Mutations at the interface between an antibody Fv and a GIY-YIG domain protein

The target is a GIY-YIG domain-containing protein from Deinococci, possibly a single domain of it: MPLLARWRPLRTLPARRGREALPGVYELADEGKRLIYIGQSTRDAPNRIRQHLESSKCMKEHIRFWRYTYSRIPKAEEASEIEKYRYKHGDLPRFNRIKPTRRDGQSRYLERTTEQ

The starting binder is an antibody Fv: VH: QVQLQQSDAELVKPGASVKISCKASGYSSYDYVLHWVKQKPEQGLEWIGYIDLDDGDTKYNEKFKGKATLTADKSSSTAYMQLNSLTSEDSAVYFCKMQMSAYWGQGTTLTVSS VL: DIVMTQSQKFMSTSLGNRVSVTCKASQNIYDYLAWFQQKPGQSPKTLIYSASRRYSGVPDRFTGSGSGTDFTLTINNVQSEDLAEYFCQQDYRGRWTFGGGTKLEIK

The site spans a loop from Asp30 to Leu35, a helix bearing Lys84, Tyr85, Lys88 and His89, the following loop around Asp91 and Arg94, and His62 on another helix. Binder residues are labelled heavy or light and numbered sequentially along each chain, not by an antibody convention; unlabelled residues belong to the target. Every structure and binding effect described here is computed, not measured. Each trial modifies the incumbent, the best design so far, and is compared with it.

Trial 1 combines heavy Val33→Asn/light Asp91→Ala. The valine grazes Gly32 and Lys33, and the aspartate forms a salt bridge with Arg34. Predicted affinity decreases sharply, and the model cannot place the variant reliably. Alanine cannot pair with Arg34, a plausible cost, though the asparagine may contribute.

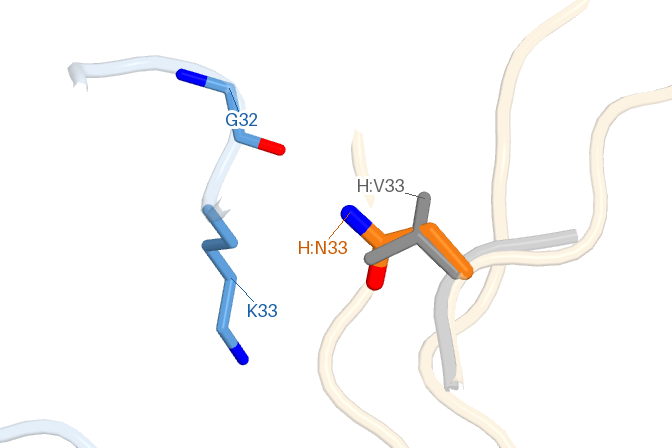
Heavy Val33→Asn, overlaid on the earlier pose, near Gly32 and Lys33, with the old side chain gray, the new one orange and target residues blue. Here and below, any dashes link polar atoms that lie close in one sampled model; the text counts only contacts that most of the models share.

Trial 2 makes heavy Tyr30→Phe/light Asp31→Glu. The tyrosine lies against Pro2, Leu35, Lys84 and Tyr85 and hydrogen-bonds to Glu81; the aspartate pairs with Arg94. Predicted binding is stronger, and this variant becomes the incumbent. Phenylalanine gives up Pro2 and Glu81 but keeps the other neighbours and adds His89, while glutamate retains the salt bridge and rests against Arg94 and the like-charged Glu115. A wholly apolar ring may suit the Leu35 patch better, although either mutation could explain the gain.

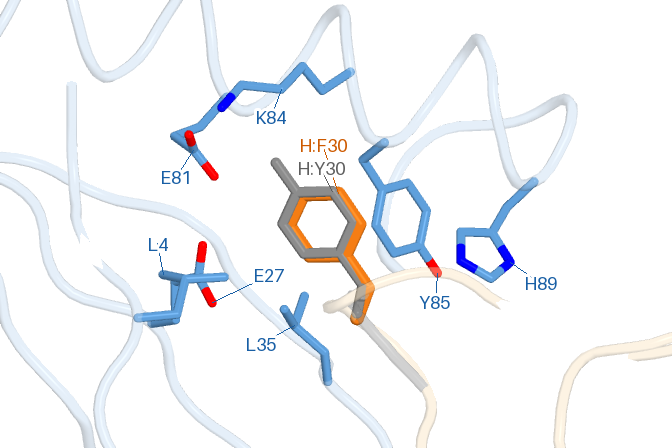
Heavy Tyr30→Phe among Leu35, Glu81, Lys84, Tyr85 and His89.

Trial 3 tests heavy Ser28→Asp/light Arg53→Asn. The serine, in CDR-H1, touches Lys88 and hydrogen-bonds to His89. The arginine, in CDR-L2, forms a salt bridge with Asp91 and a hydrogen bond to the Leu92 backbone, close to Arg97. The variant is predicted to bind far more weakly. The new aspartate keeps only Lys88, and asparagine merely brushes Asp91 and Arg97. A new salt bridge from heavy Lys59 to Glu31 apparently cannot offset these losses.

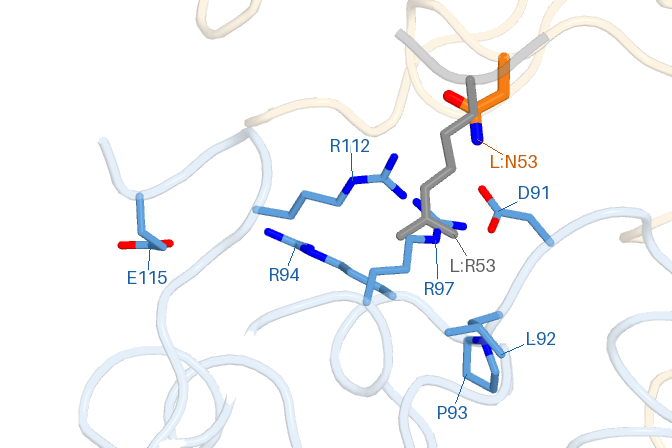
Light Arg53→Asn beside Asp91, Leu92, Arg94 and Arg97.

Trial 4 introduces heavy Asp52→Glu/light Arg93→His, replacing the salt-bridge partners of Lys33 and Glu31 respectively. The pair is predicted to be very damaging. Glutamate still pairs with Lys33, but heavy Asp55 no longer does, and the largely neutral histidine offers Glu31 a hydrogen bond in place of a charge pair. Light Arg53 also loses its bond to Leu92. Charge pairing along this loop may depend on exact reach.

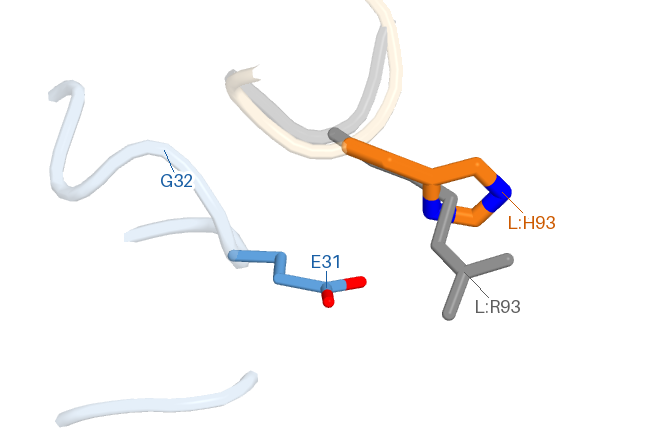
Light Arg93→His next to Glu31 and Gly32.

In trial 5, heavy Ser29→Tyr/light Arg53→Glu alters a serine whose backbone bonds to Arg67 and the arginine that engages Asp91 and Leu92. By the model, the variant is much less likely to bind, and its position is uncertain. Glutamate would face Asp91 with a like charge, which could be repulsive; the tyrosine's effect cannot be separated from this.

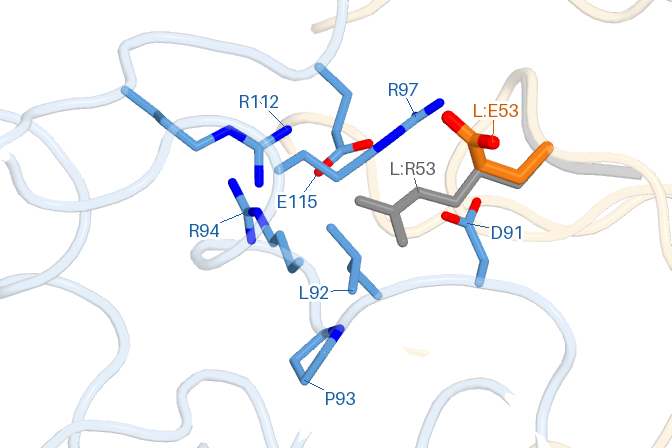
Light Arg53→Glu, overlaid on the earlier pose, near Asp91, Leu92 and Arg94.

Trial 6 pairs heavy Gly26→Asp/light Glu31→Tyr. The glycine only skims Lys88, while the glutamate bridges to Arg94 and lies against Glu115. Predicted affinity increases, and both mutations enter the incumbent. The aspartate remains marginal to Lys88, whereas tyrosine settles against His62, Arg94 and Phe95. Broad ring contact and relief from the repulsion of Glu115 probably outweigh the lost salt bridge, though the aspartate may help. Elsewhere, heavy Phe30 leaves His89 and light Tyr30 loses a hydrogen bond to Glu61.

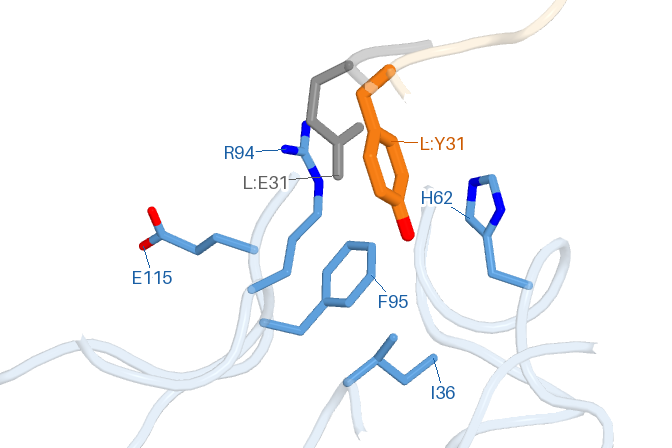
Light Glu31→Tyr among His62, Arg94, Phe95 and Glu115.

Trial 7 makes heavy Phe30→Ser/light Gly94→Ile. The ring now sits against Glu27, Leu35, Lys84 and Tyr85, and the glycine lies just within reach of Gly32. Predicted binding is much weaker, with no dependable arrangement of the complex. Serine would leave the ring's space empty, and isoleucine could crowd the target loop or strain CDR-L3.

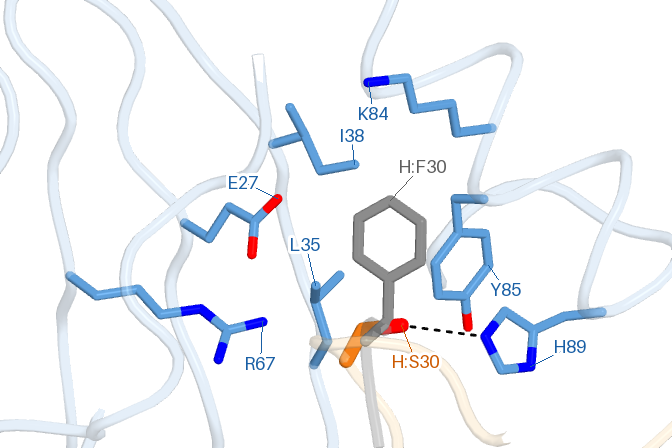
Heavy Phe30→Ser with Glu27, Leu35, Lys84 and Tyr85.

Trial 8 changes neighbouring residues, heavy Ser29→Phe/heavy Phe30→Asp. The serine has only faint contact with Arg67, and the ring covers the Leu35 patch. Predicted affinity falls steeply. Aspartate hydrogen-bonds to His89, which heavy Ser28 releases, and the new phenylalanine only grazes Leu3 and Glu81. A ring placed one position earlier does not seem to replace the one removed.

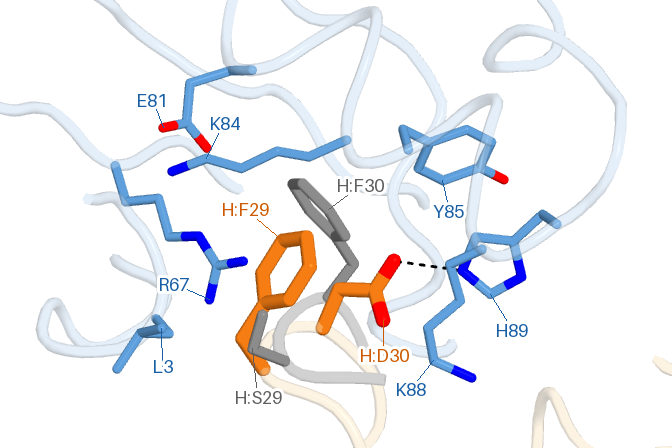
Heavy Ser29→Phe/heavy Phe30→Asp near Leu3, Glu81, Tyr85 and His89.

Trial 9, heavy Phe30→Asn/heavy Gln99→Tyr, replaces the same ring and a CDR-H3 glutamine that hydrogen-bonds to the Gly32 backbone. The variant is predicted to bind far more weakly and has no well-defined placement. Losing apolar contact is a likely cause, and the bulkier tyrosine may also be unable to reproduce the backbone bond.

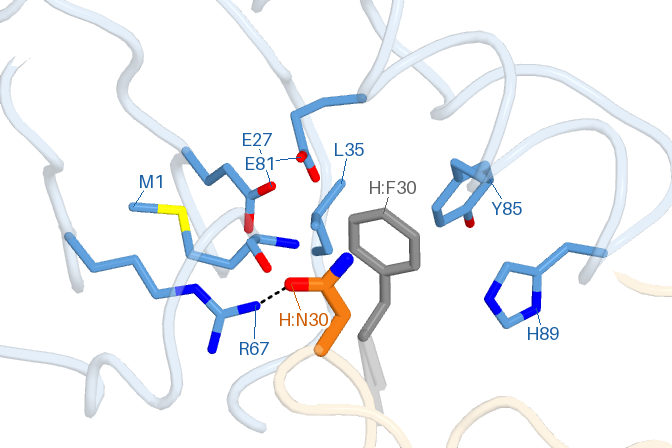
Heavy Phe30→Asn with Glu27, Leu35 and Tyr85.

Trial 10 tests light Tyr32→Leu/light Arg53→Gln. The tyrosine contacts and hydrogen-bonds to Asp30 and His62; the arginine pairs with Asp91 and bonds to the backbone of Leu92 and Arg94. The model predicts severe damage to binding. Leucine, having no hydroxyl, scarcely meets Asp30 or His62. Glutamine hydrogen-bonds to Asp91 and Leu92 but supplies no charge, so both mutations plausibly weaken polar anchoring.

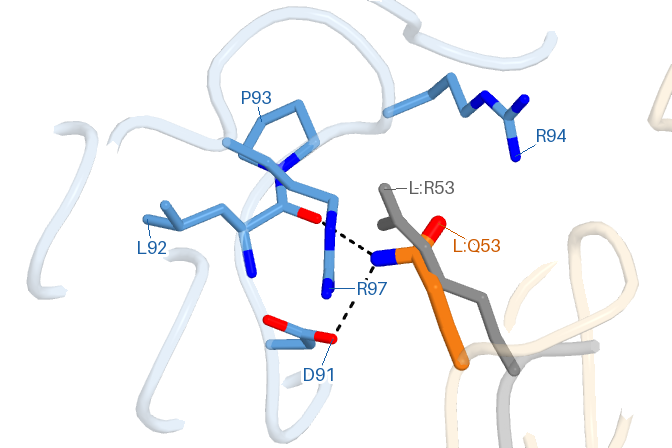
Light Arg53→Gln beside Asp91, Leu92, Arg94 and Arg97.

In trial 11, heavy Phe30→Asn/light Arg53→Ile exchanges the ring on Leu35 and the partner of Asp91 together. A large decrease in affinity is predicted. Asparagine retains only a glancing contact with Arg67, and isoleucine rests against Asp91 without polar bonds. Heavy Ser28 also loses His89, and heavy Met100 loses Arg34, suggesting that the disturbance spreads beyond the mutated positions.

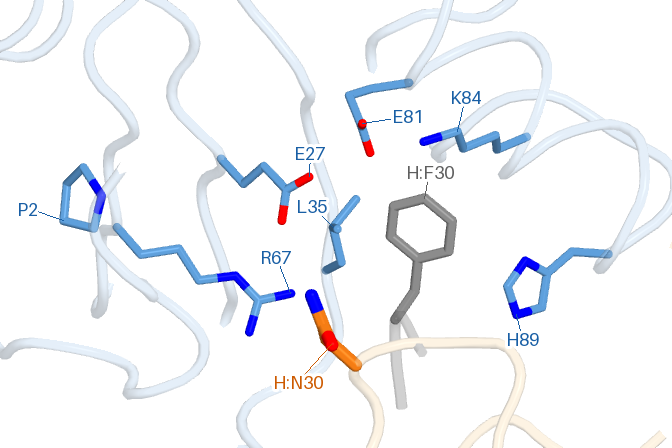
Heavy Phe30→Asn near Glu27, Leu35, Arg67 and Lys84.

Trial 12 combines heavy Asp52→Glu/light Gly94→His, at the aspartate paired with Lys33 and the glycine bordering Gly32. Predicted binding is far weaker, and the model settles on no trustworthy complex. The result echoes trials 4 and 7, hinting that extra length or bulk fits poorly beside this loop, but neither position is tested alone.

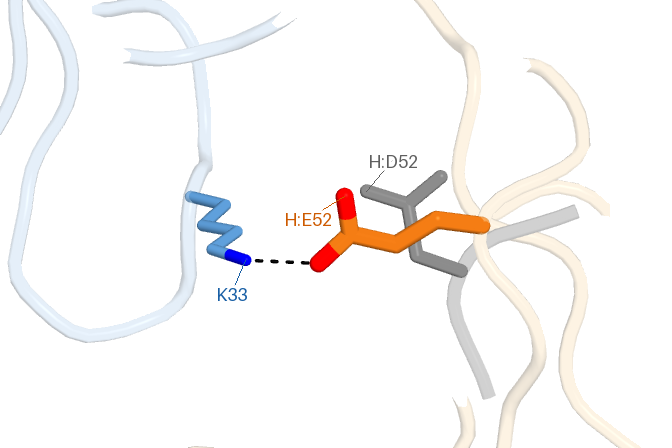
Heavy Asp52→Glu beside Lys33.

Trial 13, heavy Phe30→Tyr/light Tyr31→Asp, returns the residues on the Leu35 patch and against His62, Arg94 and Phe95 to their starting identities. Predicted affinity decreases greatly. The hydrogen bonds to Glu81 and the salt bridge to Arg94 return, while light position 31 loses His62 and Phe95. Because heavy Asp26 is still present, the incumbent's advantage evidently depends on one or both of the replaced rings.

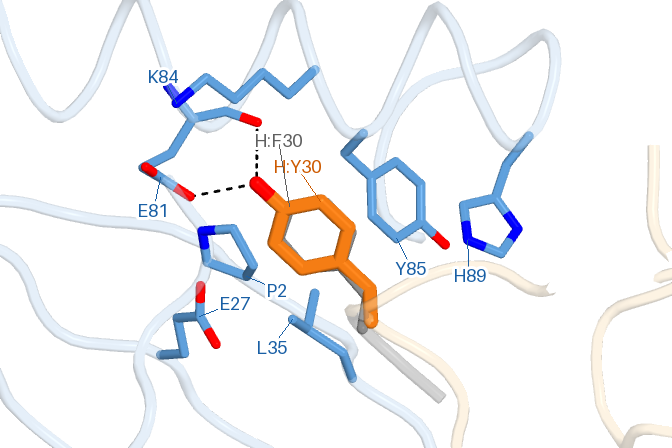
Heavy Phe30→Tyr among Pro2, Leu35, Glu81, Lys84 and Tyr85.

Trial 14 makes light Tyr31→Asp/light Asp91→Phe, replacing the ring beside Phe95 and the partner of Arg34. By the model, binding becomes much less likely, and no reliable contacts can be read. The variant presumably sacrifices both ring packing and, as in trial 1, the charge pair with Arg34.

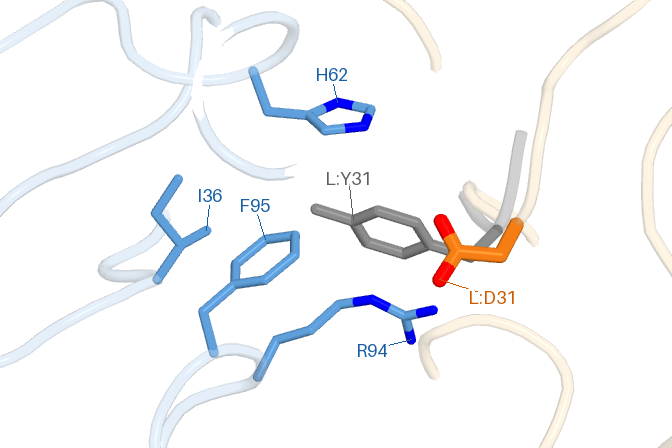
Light Tyr31→Asp, overlaid on the earlier pose, near His62, Arg94 and Phe95.

Trial 15 introduces heavy Asp57→Ser/light Ser56→Arg. The aspartate pairs with Lys33, and the serine lies at the fringe of His89 and Gly90. The mutations are predicted to be tolerated, with affinity about unchanged, and are not carried forward. The new serine hydrogen-bonds to Lys33, and arginine reaches the backbone of Arg86 and Tyr87. Heavy Asp52 and heavy Asp55 may suffice for Lys33, or a loss and a gain may cancel.

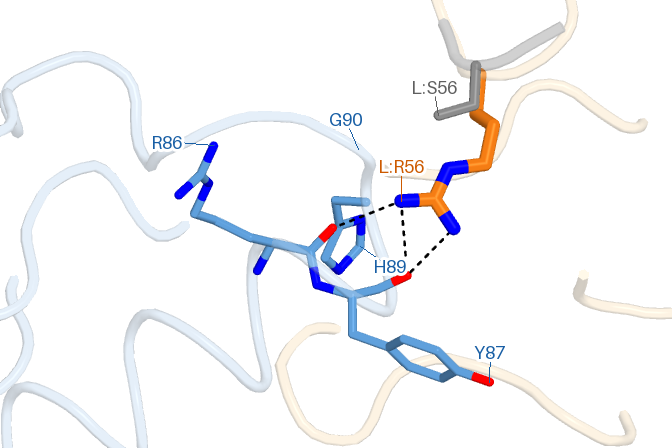
Light Ser56→Arg near Arg86, Tyr87, His89 and Gly90.

Trial 16 tests heavy Phe30→Trp/light Tyr49→Phe, at the ring on Leu35 and a framework tyrosine that lightly contacts His89 and Asp91. Predicted binding is much weaker. Tryptophan keeps Leu35, Lys84 and Tyr85 and hydrogen-bonds to Glu27, while the new phenylalanine just brushes Arg34. Heavy Met100 loses Arg34, and light Arg53 loses its bond to Arg94. The larger ring may displace the binder, but these contacts only partly explain so large an effect.

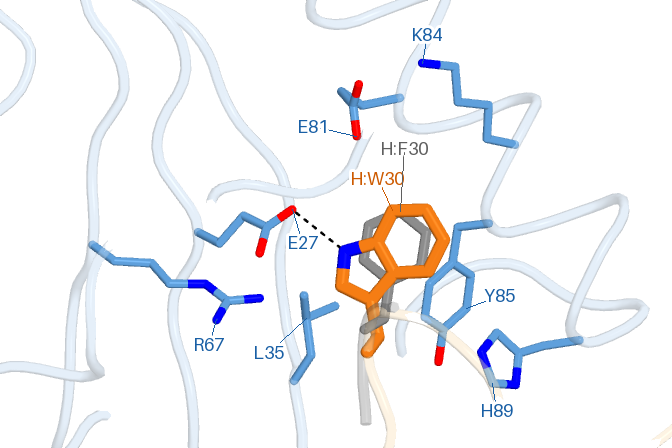
Heavy Phe30→Trp among Glu27, Leu35, Lys84 and Tyr85.

Trial 17, heavy Ser28→Thr/heavy Phe30→Tyr, modifies the serine against Lys88 and His89 and the ring on Leu35. The variant is predicted to bind much more weakly. Threonine makes no lasting contact, and tyrosine bonds to Glu81 while lying against Pro2, Tyr85 and His89, away from Leu35 and Lys84. An added methyl and hydroxyl seem enough to reseat CDR-H1.

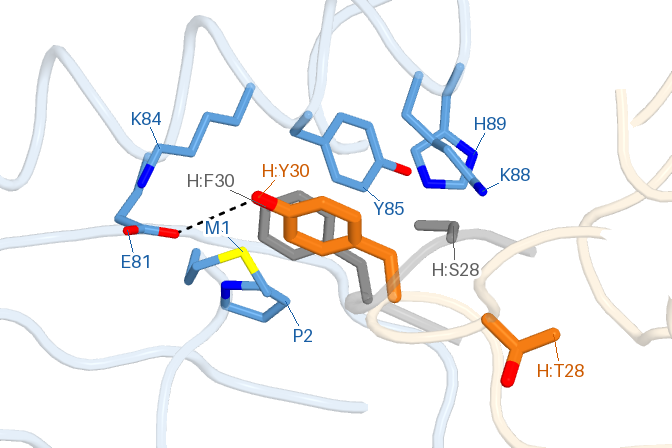
Heavy Ser28→Thr/heavy Phe30→Tyr near Pro2, Glu81, Tyr85, Lys88 and His89.

Trial 18 combines heavy Tyr32→Arg/heavy Met100→Phe. The tyrosine has no persistent target contact, whereas the methionine lies against Arg34, Tyr85 and His89. Predicted affinity drops sharply, and the complex is poorly determined. A rigid ring may not fit where flexible methionine does, and arginine would add positive charge near an already basic surface.

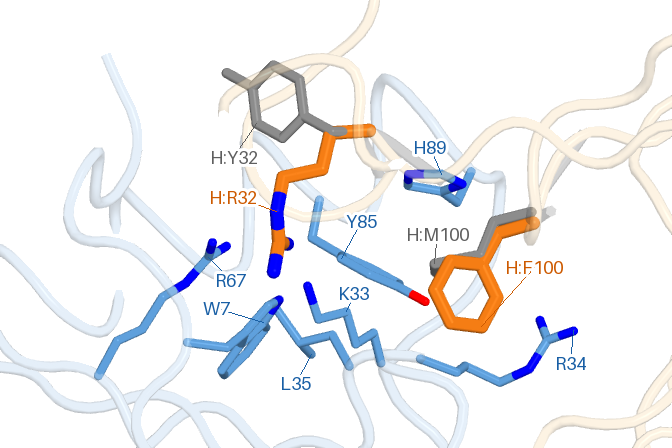
Heavy Tyr32→Arg/heavy Met100→Phe, overlaid on the earlier pose, near Arg34, Tyr85 and His89.

The best design overall is that of trial 6, which differs from the start by heavy Gly26→Asp/heavy Tyr30→Phe/light Asp31→Tyr. It is predicted to bind far more tightly than the starting design, with a confidently modelled interface.

Its sequence is: VH: QVQLQQSDAELVKPGASVKISCKASDYSSFDYVLHWVKQKPEQGLEWIGYIDLDDGDTKYNEKFKGKATLTADKSSSTAYMQLNSLTSEDSAVYFCKMQMSAYWGQGTTLTVSS VL: DIVMTQSQKFMSTSLGNRVSVTCKASQNIYYYLAWFQQKPGQSPKTLIYSASRRYSGVPDRFTGSGSGTDFTLTINNVQSEDLAEYFCQQDYRGRWTFGGGTKLEIK

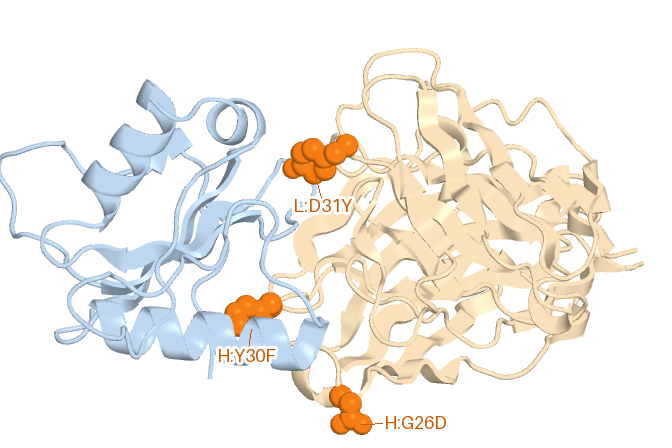
The final complex, with the target pale blue, the binder pale orange and the side chains that differ from the start as orange spheres.

Since every trial changes two residues, preferences at single positions remain inferences. The predictions favor two aromatic contacts: phenylalanine at heavy 30 against Leu35, Lys84 and Tyr85, and tyrosine at light 31 against His62, Arg94 and Phe95. Around them they favor complementary charges, with arginine at light 53 for Asp91 and its neighbouring backbone, arginine at light 93 for Glu31, aspartate at light 91 for Arg34, and aspartate at heavy 52, supported by heavy Asp55, for Lys33. Heavy Ser28, heavy Gln99 and light Tyr32 supply hydrogen bonds, and heavy Met100 provides flexible packing. Heavy 57 and light 56 appear more permissive. The predictions argue against small polar residues or rings bearing polar groups at heavy 30, loss of charge at light 53 or light 91, and added bulk at light 94 or heavy 100.